Student: The target is the bacterial UPF0102 protein HRbin30_01740: MRRKATSAATGAVGEAIACRFLESRGYRVIDRNVFCRAGELDLVAWQGDTLVFVEVKTRTSEGLRATVESVHPGKQRRLLRAAEAYLARAGLCPRETRFDVVIVTGVGEETSCTLIIGAFEDRH

The starting minibinder is: MKRRIINQIIRKGLVTIEIYEADKPEEIKRITLPLEIGEGIIQHEDRIYRIIAKDGEVSLKEV

Modelled complex:
Amino acid sequence: MRRKATSAATGAVGEAIACRFLESRGYRVIDRNVFCRAGELDLVAWQGDTLVFVEVKTRTSEGLRATVESVHPGKQRRLLRAAEAYLARAGLCPRETRFDVVIVTGVGEETSCTLIIGAFEDRH
Amino acid sequence: MKRRIINQIIRKGLVTIEIYEADKPEEIKRITLPLEIGEGIIQHEDRIYRIIAKDGEVSLKEV
Repeated sequence: MRRKATSAATGAVGEAIACRFLESRGYRVIDRNVFCRAGELDLVAWQGDTLVFVEVKTRTSEGLRATVESVHPGKQRRLLRAAEAYLARAGLCPRETRFDVVIVTGVGEETSCTLIIGAFEDRH
Repeated sequence: MKRRIINQIIRKGLVTIEIYEADKPEEIKRITLPLEIGEGIIQHEDRIYRIIAKDGEVSLKEV
């Protein structure tokens, strides 16, 4: 008798899928699950000269097309602070930064990945 | 502000790529290819994307 993974394992699978999906689109993932004093970053990746901070969302209760939602302002602020801390710690000075979202839905042979490019603006 | 959305949907040996702007979902562009071997082009606004599906791997590159 086999128990299906439903929460923590689903999240880890979702991040692996997101990494593979992003890399197939020319992103180069350089860090995962980064903890900073200001917050957590799911993925950090280069796309050309742009350093992209990617939030990964996993959904199992929807169909193969994710509902696109705005990132909550409070979450935006935390991500901006975490990104700033990351850049300082790593000593990086990219030409541009950007925040993307990847939503992974489905499991097994039927999956979808939704990439939202520039999910919110960095207005600092 | 423009948020470009790219969906990659894998189902029953096919990959479907959808590209649209969040504020203009009715202007979605879509292509479906065999996942094992396929290639195609999507034009969305003034951008052109080449899609290659080979051996279960999908790549999408703006040209």

Tutor: Every structure and binding effect here comes from computation, not measurement.

Student: What happens in the first trial, Arg4→Leu + Lys61→Arg?

Tutor: The pair is predicted to boost binding. Leu4, in the binder's first strand, keeps arginine's backbone hydrogen bond and packing with target Ile117, a hydrophobic neighbor that plausibly suits leucine. In the sixth strand, Lys61 has no steady contact, whereas Arg61 hydrogen-bonds to the backbone of target Ser24 and rests against Arg25 and Gly26. Either swap could be responsible, and both enter the working design.

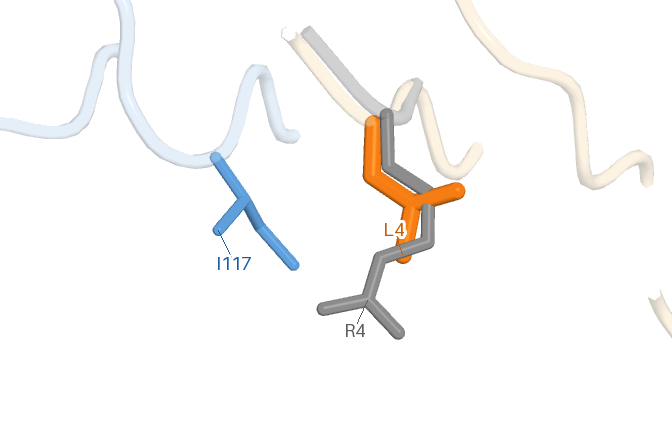
Arg4→Leu beside target Ile117, with the old side chain gray, the new one orange and target residues blue. Each close-up shows one of several predicted models, with close polar atoms joined by dashes; the text counts only contacts that most of the models share.

Student: What about Ile6→Tyr + Gln8→Arg?

Tutor: The modelled interaction gets much weaker. Originally, these first-strand residues pair their backbones with target Leu115 and Cys113, and Gln8 also contacts target Phe21 and Arg25. The variant docks differently, with Tyr6 against target Leu64 and Arg8 contacting Ala66 and the stretch from Ser112 to Leu115. The larger side chains may not fit the original pairing, though their effects cannot be separated.

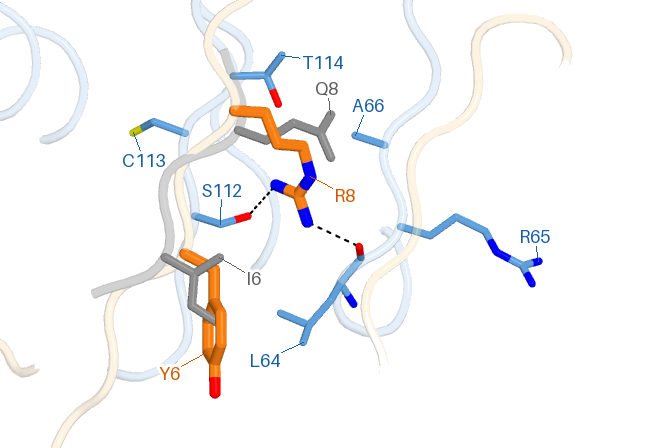
Ile6→Tyr + Gln8→Arg near target Leu64, Ala66 and Ser112 to Thr114, with the old binder overlaid on the new pose.

Student: And Ala22→Leu?

Tutor: It is predicted to diminish binding. Ala22 sits in a binder loop without steady target contact, and leucine only grazes target Leu64. Meanwhile, binder Arg3, Ile5 and Asn7 lose packing on target Ile116, Val68 and Thr114, respectively. The added bulk may disturb how the first strand sits.

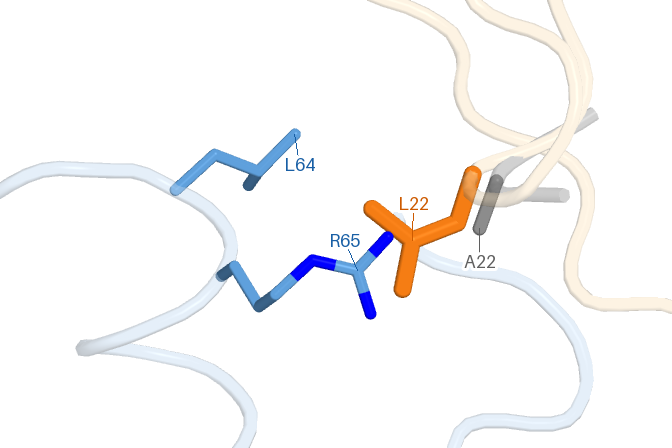
Ala22→Leu with target Leu64 and Arg65.

Student: How does Leu60→Met fare?

Tutor: The modelled interaction gets stronger, so Met60 joins the working design. Both residues make a backbone hydrogen bond from the sixth strand to target Ser24 and pack against Arg25. Flexible methionine may settle better along that arginine, but the contacts show no clear cause, and binder Asn7 even loses its packing on target Thr114.

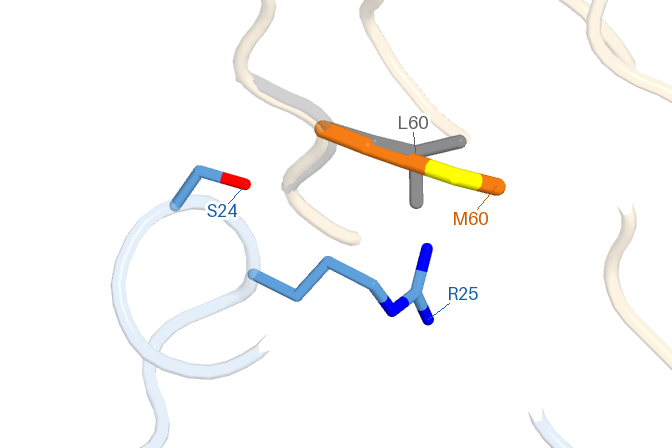
Leu60→Met with target Ser24 and Arg25.

Student: What does Ser59→Phe do next door?

Tutor: Predicted binding is essentially unchanged. Serine just brushes target Ser24, while phenylalanine packs against it. A small polar partner probably offers the ring little hydrophobic surface, so the extra contact brings no evident benefit. Ser59 stays.

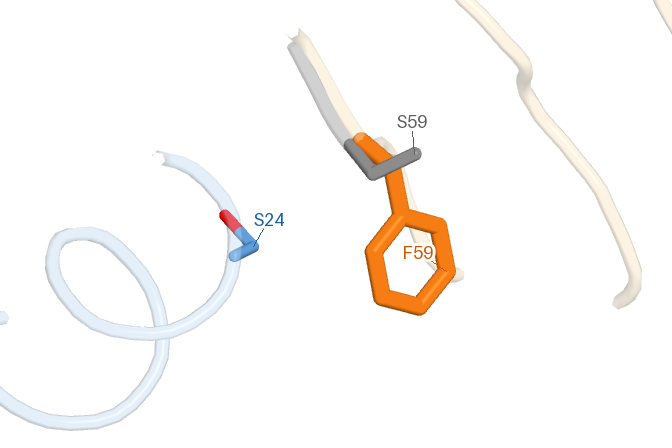
Ser59→Phe with target Ser24.

Student: What comes of Leu4→Ala?

Tutor: It is predicted to diminish binding sharply. Alanine still hydrogen-bonds and packs with target Ile117, and binder Arg3 gains a hydrogen bond to the backbone of target Ala119. Farther along, however, binder Ile9 loses target Leu64 and Arg65, and binder Arg11 also loses Leu64. A larger side chain at position 4 may help seat the whole strand.

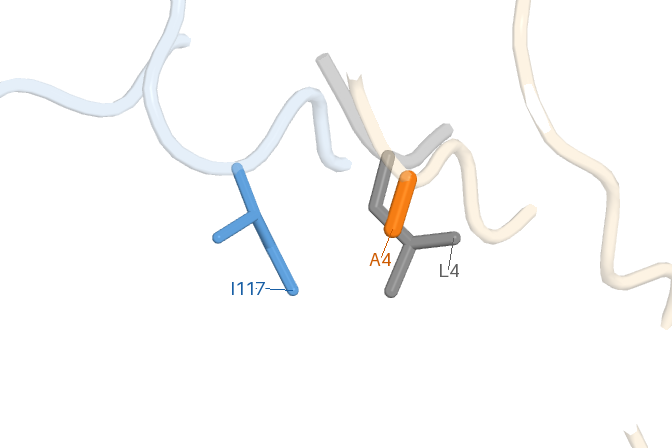
Leu4→Ala with target Ile117.

Student: And the tyrosine pair, Gln8→Tyr + Val58→Tyr?

Tutor: The modelled interaction becomes far weaker. Tyr8 keeps glutamine's contacts with target Phe21 and Cys113, and it packs and hydrogen-bonds with Arg25. In the sixth strand, Val58's backbone hydrogen bond to target Ser24 disappears, leaving Tyr58 only skimming Phe21 and Ser24. Two rings may crowd this target helix, but neither swap can be blamed individually.

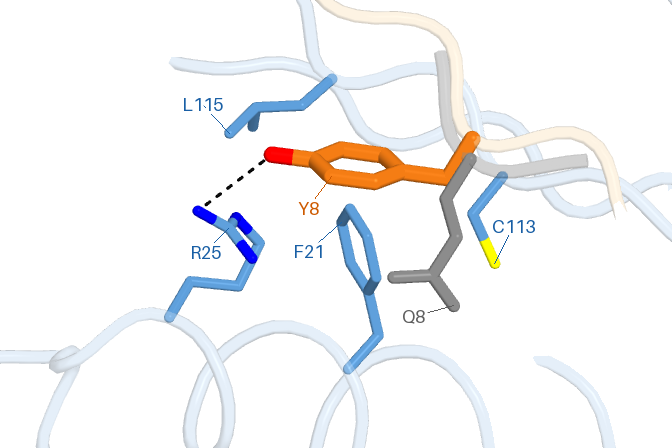
Gln8→Tyr with target Phe21, Arg25, Cys113 and Leu115.

Student: What is the result of Arg11→Ile?

Tutor: A large drop in binding is predicted. Arg11, in the first strand, packs on target Leu64 and Glu110 and forms a salt bridge with the latter. The variant adopts another pose, putting Ile11 against target Ile117 at the opposite end of the paired strand. Isoleucine offers Glu110 no polar partner, which may leave the alignment poorly anchored.

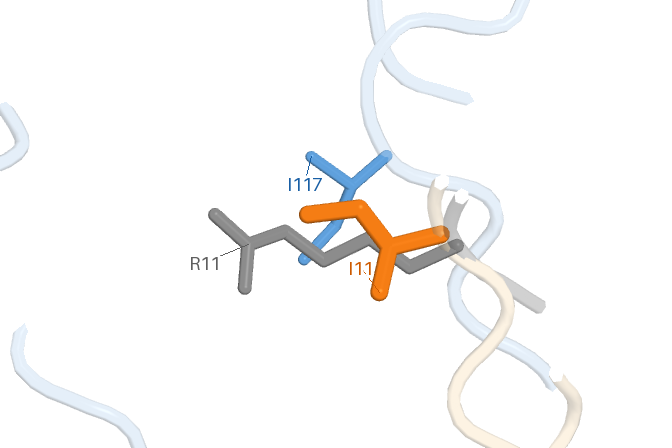
Arg11→Ile with target Ile117, the old binder superimposed on the new pose.

Student: How about Ile9→Asn?

Tutor: The modelled interaction gets weaker. Ile9 packs against Leu64 and Arg65 in a target loop, whereas asparagine makes only glancing contact with target Glu62, Thr111 and Ser112. Binder Arg11 loses Leu64 too. That patch seems to favor a hydrophobic side chain over a polar amide.

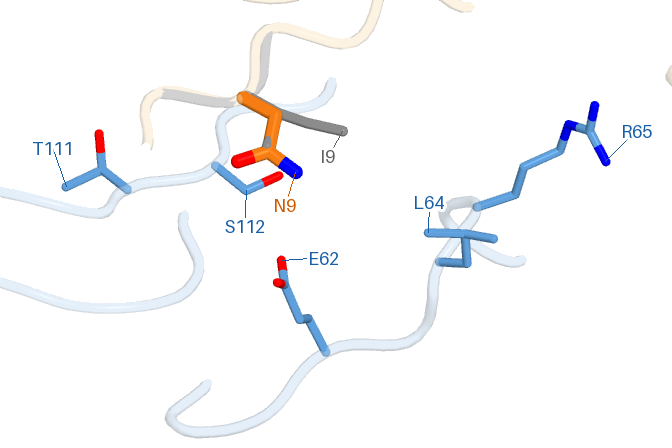
Ile9→Asn with target Glu62, Leu64, Arg65, Thr111 and Ser112.

Student: Does Lys2→Met make a difference?

Tutor: Predicted binding stays about level. In the binder's opening loop, both side chains hardly reach target Ile117, so trading a charge for a hydrophobic group probably has little to act on. Lys2 is retained.

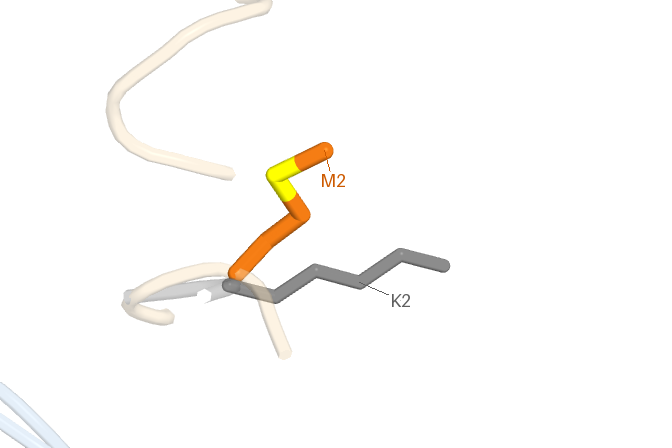
Lys2→Met, with no target residue close enough to be drawn.

Student: What happens with Arg11→His?

Tutor: The modelled interaction holds roughly steady. Histidine gives up the salt bridge and the packing on target Leu64, but it packs and hydrogen-bonds with target Glu110. Set beside the isoleucine result, this suggests that a polar partner for Glu110 matters more than a full positive charge. The working design keeps Arg11.

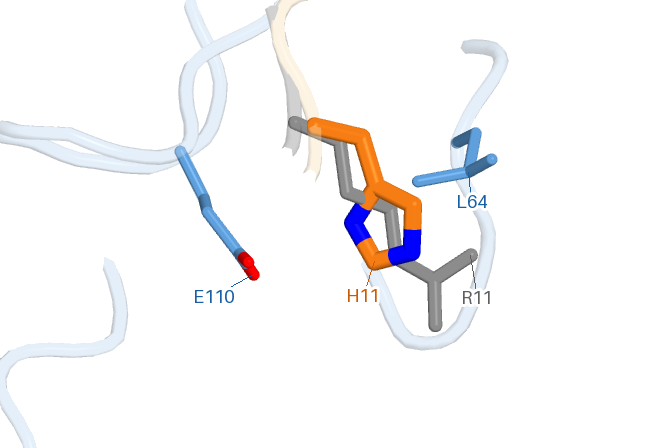
Arg11→His with target Leu64 and Glu110.

Student: And Leu4→Glu + Ile9→Gln?

Tutor: Together they are predicted to diminish binding greatly. Leu4 normally lies on target Ile117, and Ile9 on target Leu64 and Arg65. The variant has no reliable docking position, so its contacts are unknown. Making both hydrophobic supports polar is a plausible cause, though the share of each is unclear.

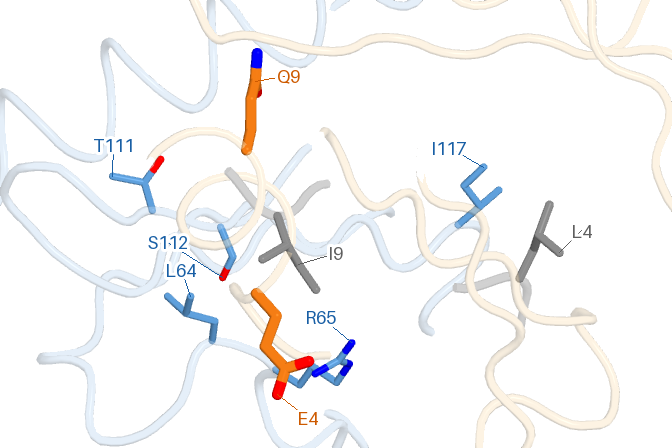
Leu4→Glu + Ile9→Gln placed on the earlier design's pose, with target Leu64, Arg65, Thr111, Ser112 and Ile117.

Student: What does Met1→His do?

Tutor: It is predicted to boost binding. At the binder's tip, methionine packs on Gly118 and Glu121 in a target loop. Histidine keeps both, adds packing on Phe120 and hydrogen-bonds to the Gly118 backbone. A ring that can both pack and hydrogen-bond appears to suit this mixed surface. His1 goes into the working design.

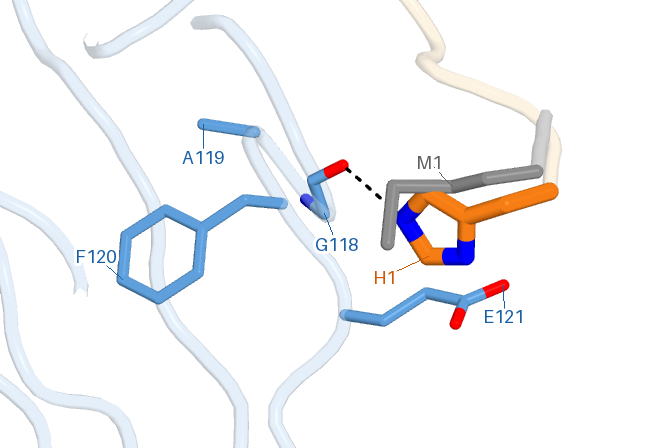
Met1→His with target Gly118, Ala119, Phe120 and Glu121.

Student: How does Asn7→Trp turn out?

Tutor: The modelled interaction weakens substantially. Asn7, midway along the first strand, hydrogen-bonds to target Thr114. Tryptophan replaces that bond with packing on Thr114 and Arg65. The site probably prefers a compact polar group to a bulky ring.

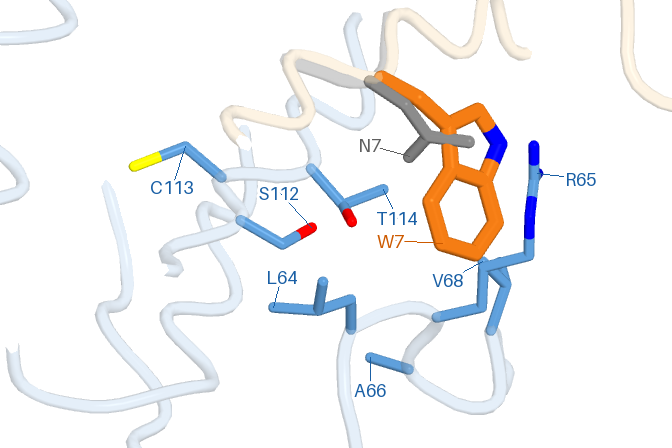
Asn7→Trp with target Arg65, Thr114 and their neighbors.

Student: What about Lys12→Met?

Tutor: Predicted binding falls steeply. Both residues, in the loop after the first strand, make only marginal contact with target Glu110, yet binder Ile9 loses its packing on target Leu64 and Arg65. Lysine's charge may help draw this end toward the acidic target loop, but the local contacts do not explain so large an effect.

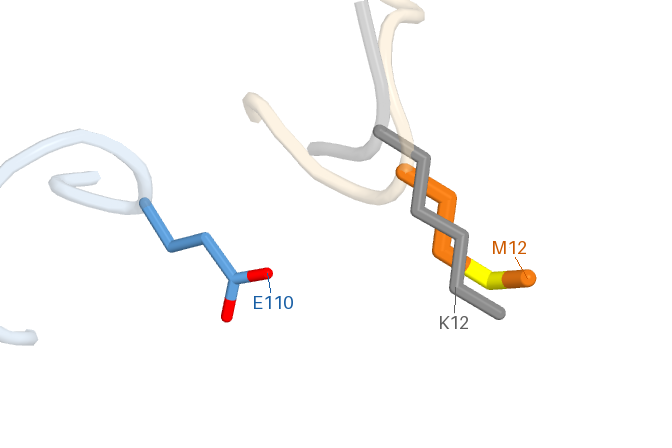
Lys12→Met with target Glu110.

Student: And Arg11→Phe + Glu18→Lys?

Tutor: The modelled interaction gets far weaker. Phe11 packs on target Glu109 and Glu110 but loses Leu64, as does binder Ile9. In the second strand, Glu18's salt bridge to target Arg65 vanishes, and Lys18 finds no steady partner. New hydrogen bonds from binder His1 and Asn7 to target Glu121 and Ser112 evidently do not compensate. Both swaps look chemically mismatched, with a nonpolar ring beside acids and a positive charge replacing arginine's partner, but neither is isolated.

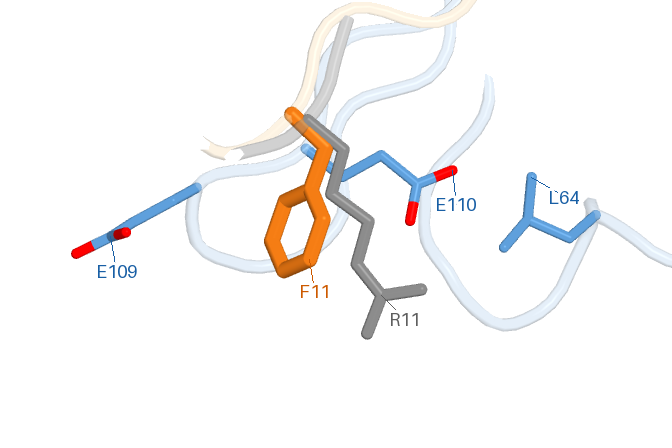
Arg11→Phe with target Leu64, Glu109 and Glu110.

Student: What does Leu4→Ala do now that His1 is present?

Tutor: Again it is predicted to diminish binding sharply. This time the pose shifts, and position 4 loses both its backbone bond and its packing with target Ile117. Binder Ile5 comes off target Val68, and Ile9 off target Leu64 and Arg65. This supports the idea that bulk at position 4 steadies the strand.

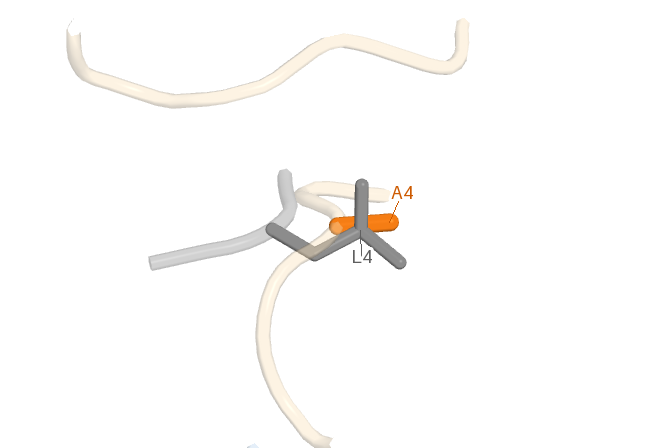
Leu4→Ala with the old binder overlaid on the new pose and no target residue near enough to draw.

Student: And His1→Glu?

Tutor: The modelled interaction gets weaker. Histidine's hydrogen bond to target Gly118 and its packing on Gly118, Phe120 and Glu121 all go. Glutamate instead puts a negative charge near Glu121, and repulsion likely adds to the loss. His1 stays.

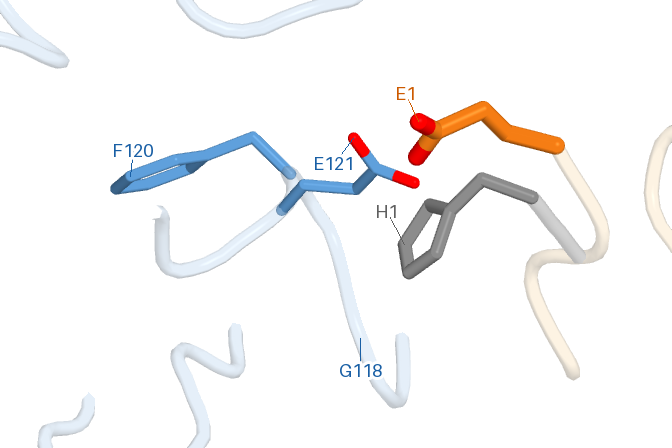
His1→Glu with target Gly118, Phe120 and Glu121.

Student: Which design comes out best overall?

Tutor: The one carrying Met1→His + Arg4→Leu + Leu60→Met + Lys61→Arg. It is predicted to bind far better than the starting design, and its modelled interface is confident.

Its sequence is: HKRLIINQIIRKGLVTIEIYEADKPEEIKRITLPLEIGEGIIQHEDRIYRIIAKDGEVSMREV

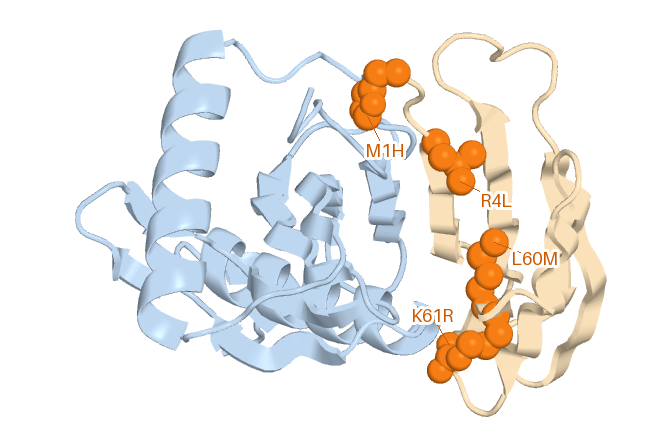
The final complex, with the target pale blue, the binder pale orange and side chains that differ from the start as orange spheres.

Student: So what does this target want from a binder?

Tutor: The predictions favor a strand that pairs through the backbones of binder positions 4, 6, 8 and 10 with target Ile117, Leu115, Cys113 and Thr111. Hydrophobic side chains support it: Leu4 on target Ile117, Ile5 on Val68 and Ile116, Ile6 on Leu115, and Ile9 on Leu64 and Arg65.

Around them, the models favor histidine at position 1 for the target's Gly118 loop, a compact polar residue at 7 for Thr114, and arginine or histidine at 11 for Glu110. Binder Lys12 is worth keeping, as are Gln8 and Glu18, although those two change only in paired swaps. On the flank, binder Val58, Met60 and Arg61 hold the target helix around Ser24 and Arg25.

The predictions argue against shrinking position 4, making 9 polar or 11 hydrophobic, adding bulk at 7 or 22, and placing an acid at position 1 beside target Glu121. Extra hydrophobic surface at binder positions 2 and 59 brings no predicted gain.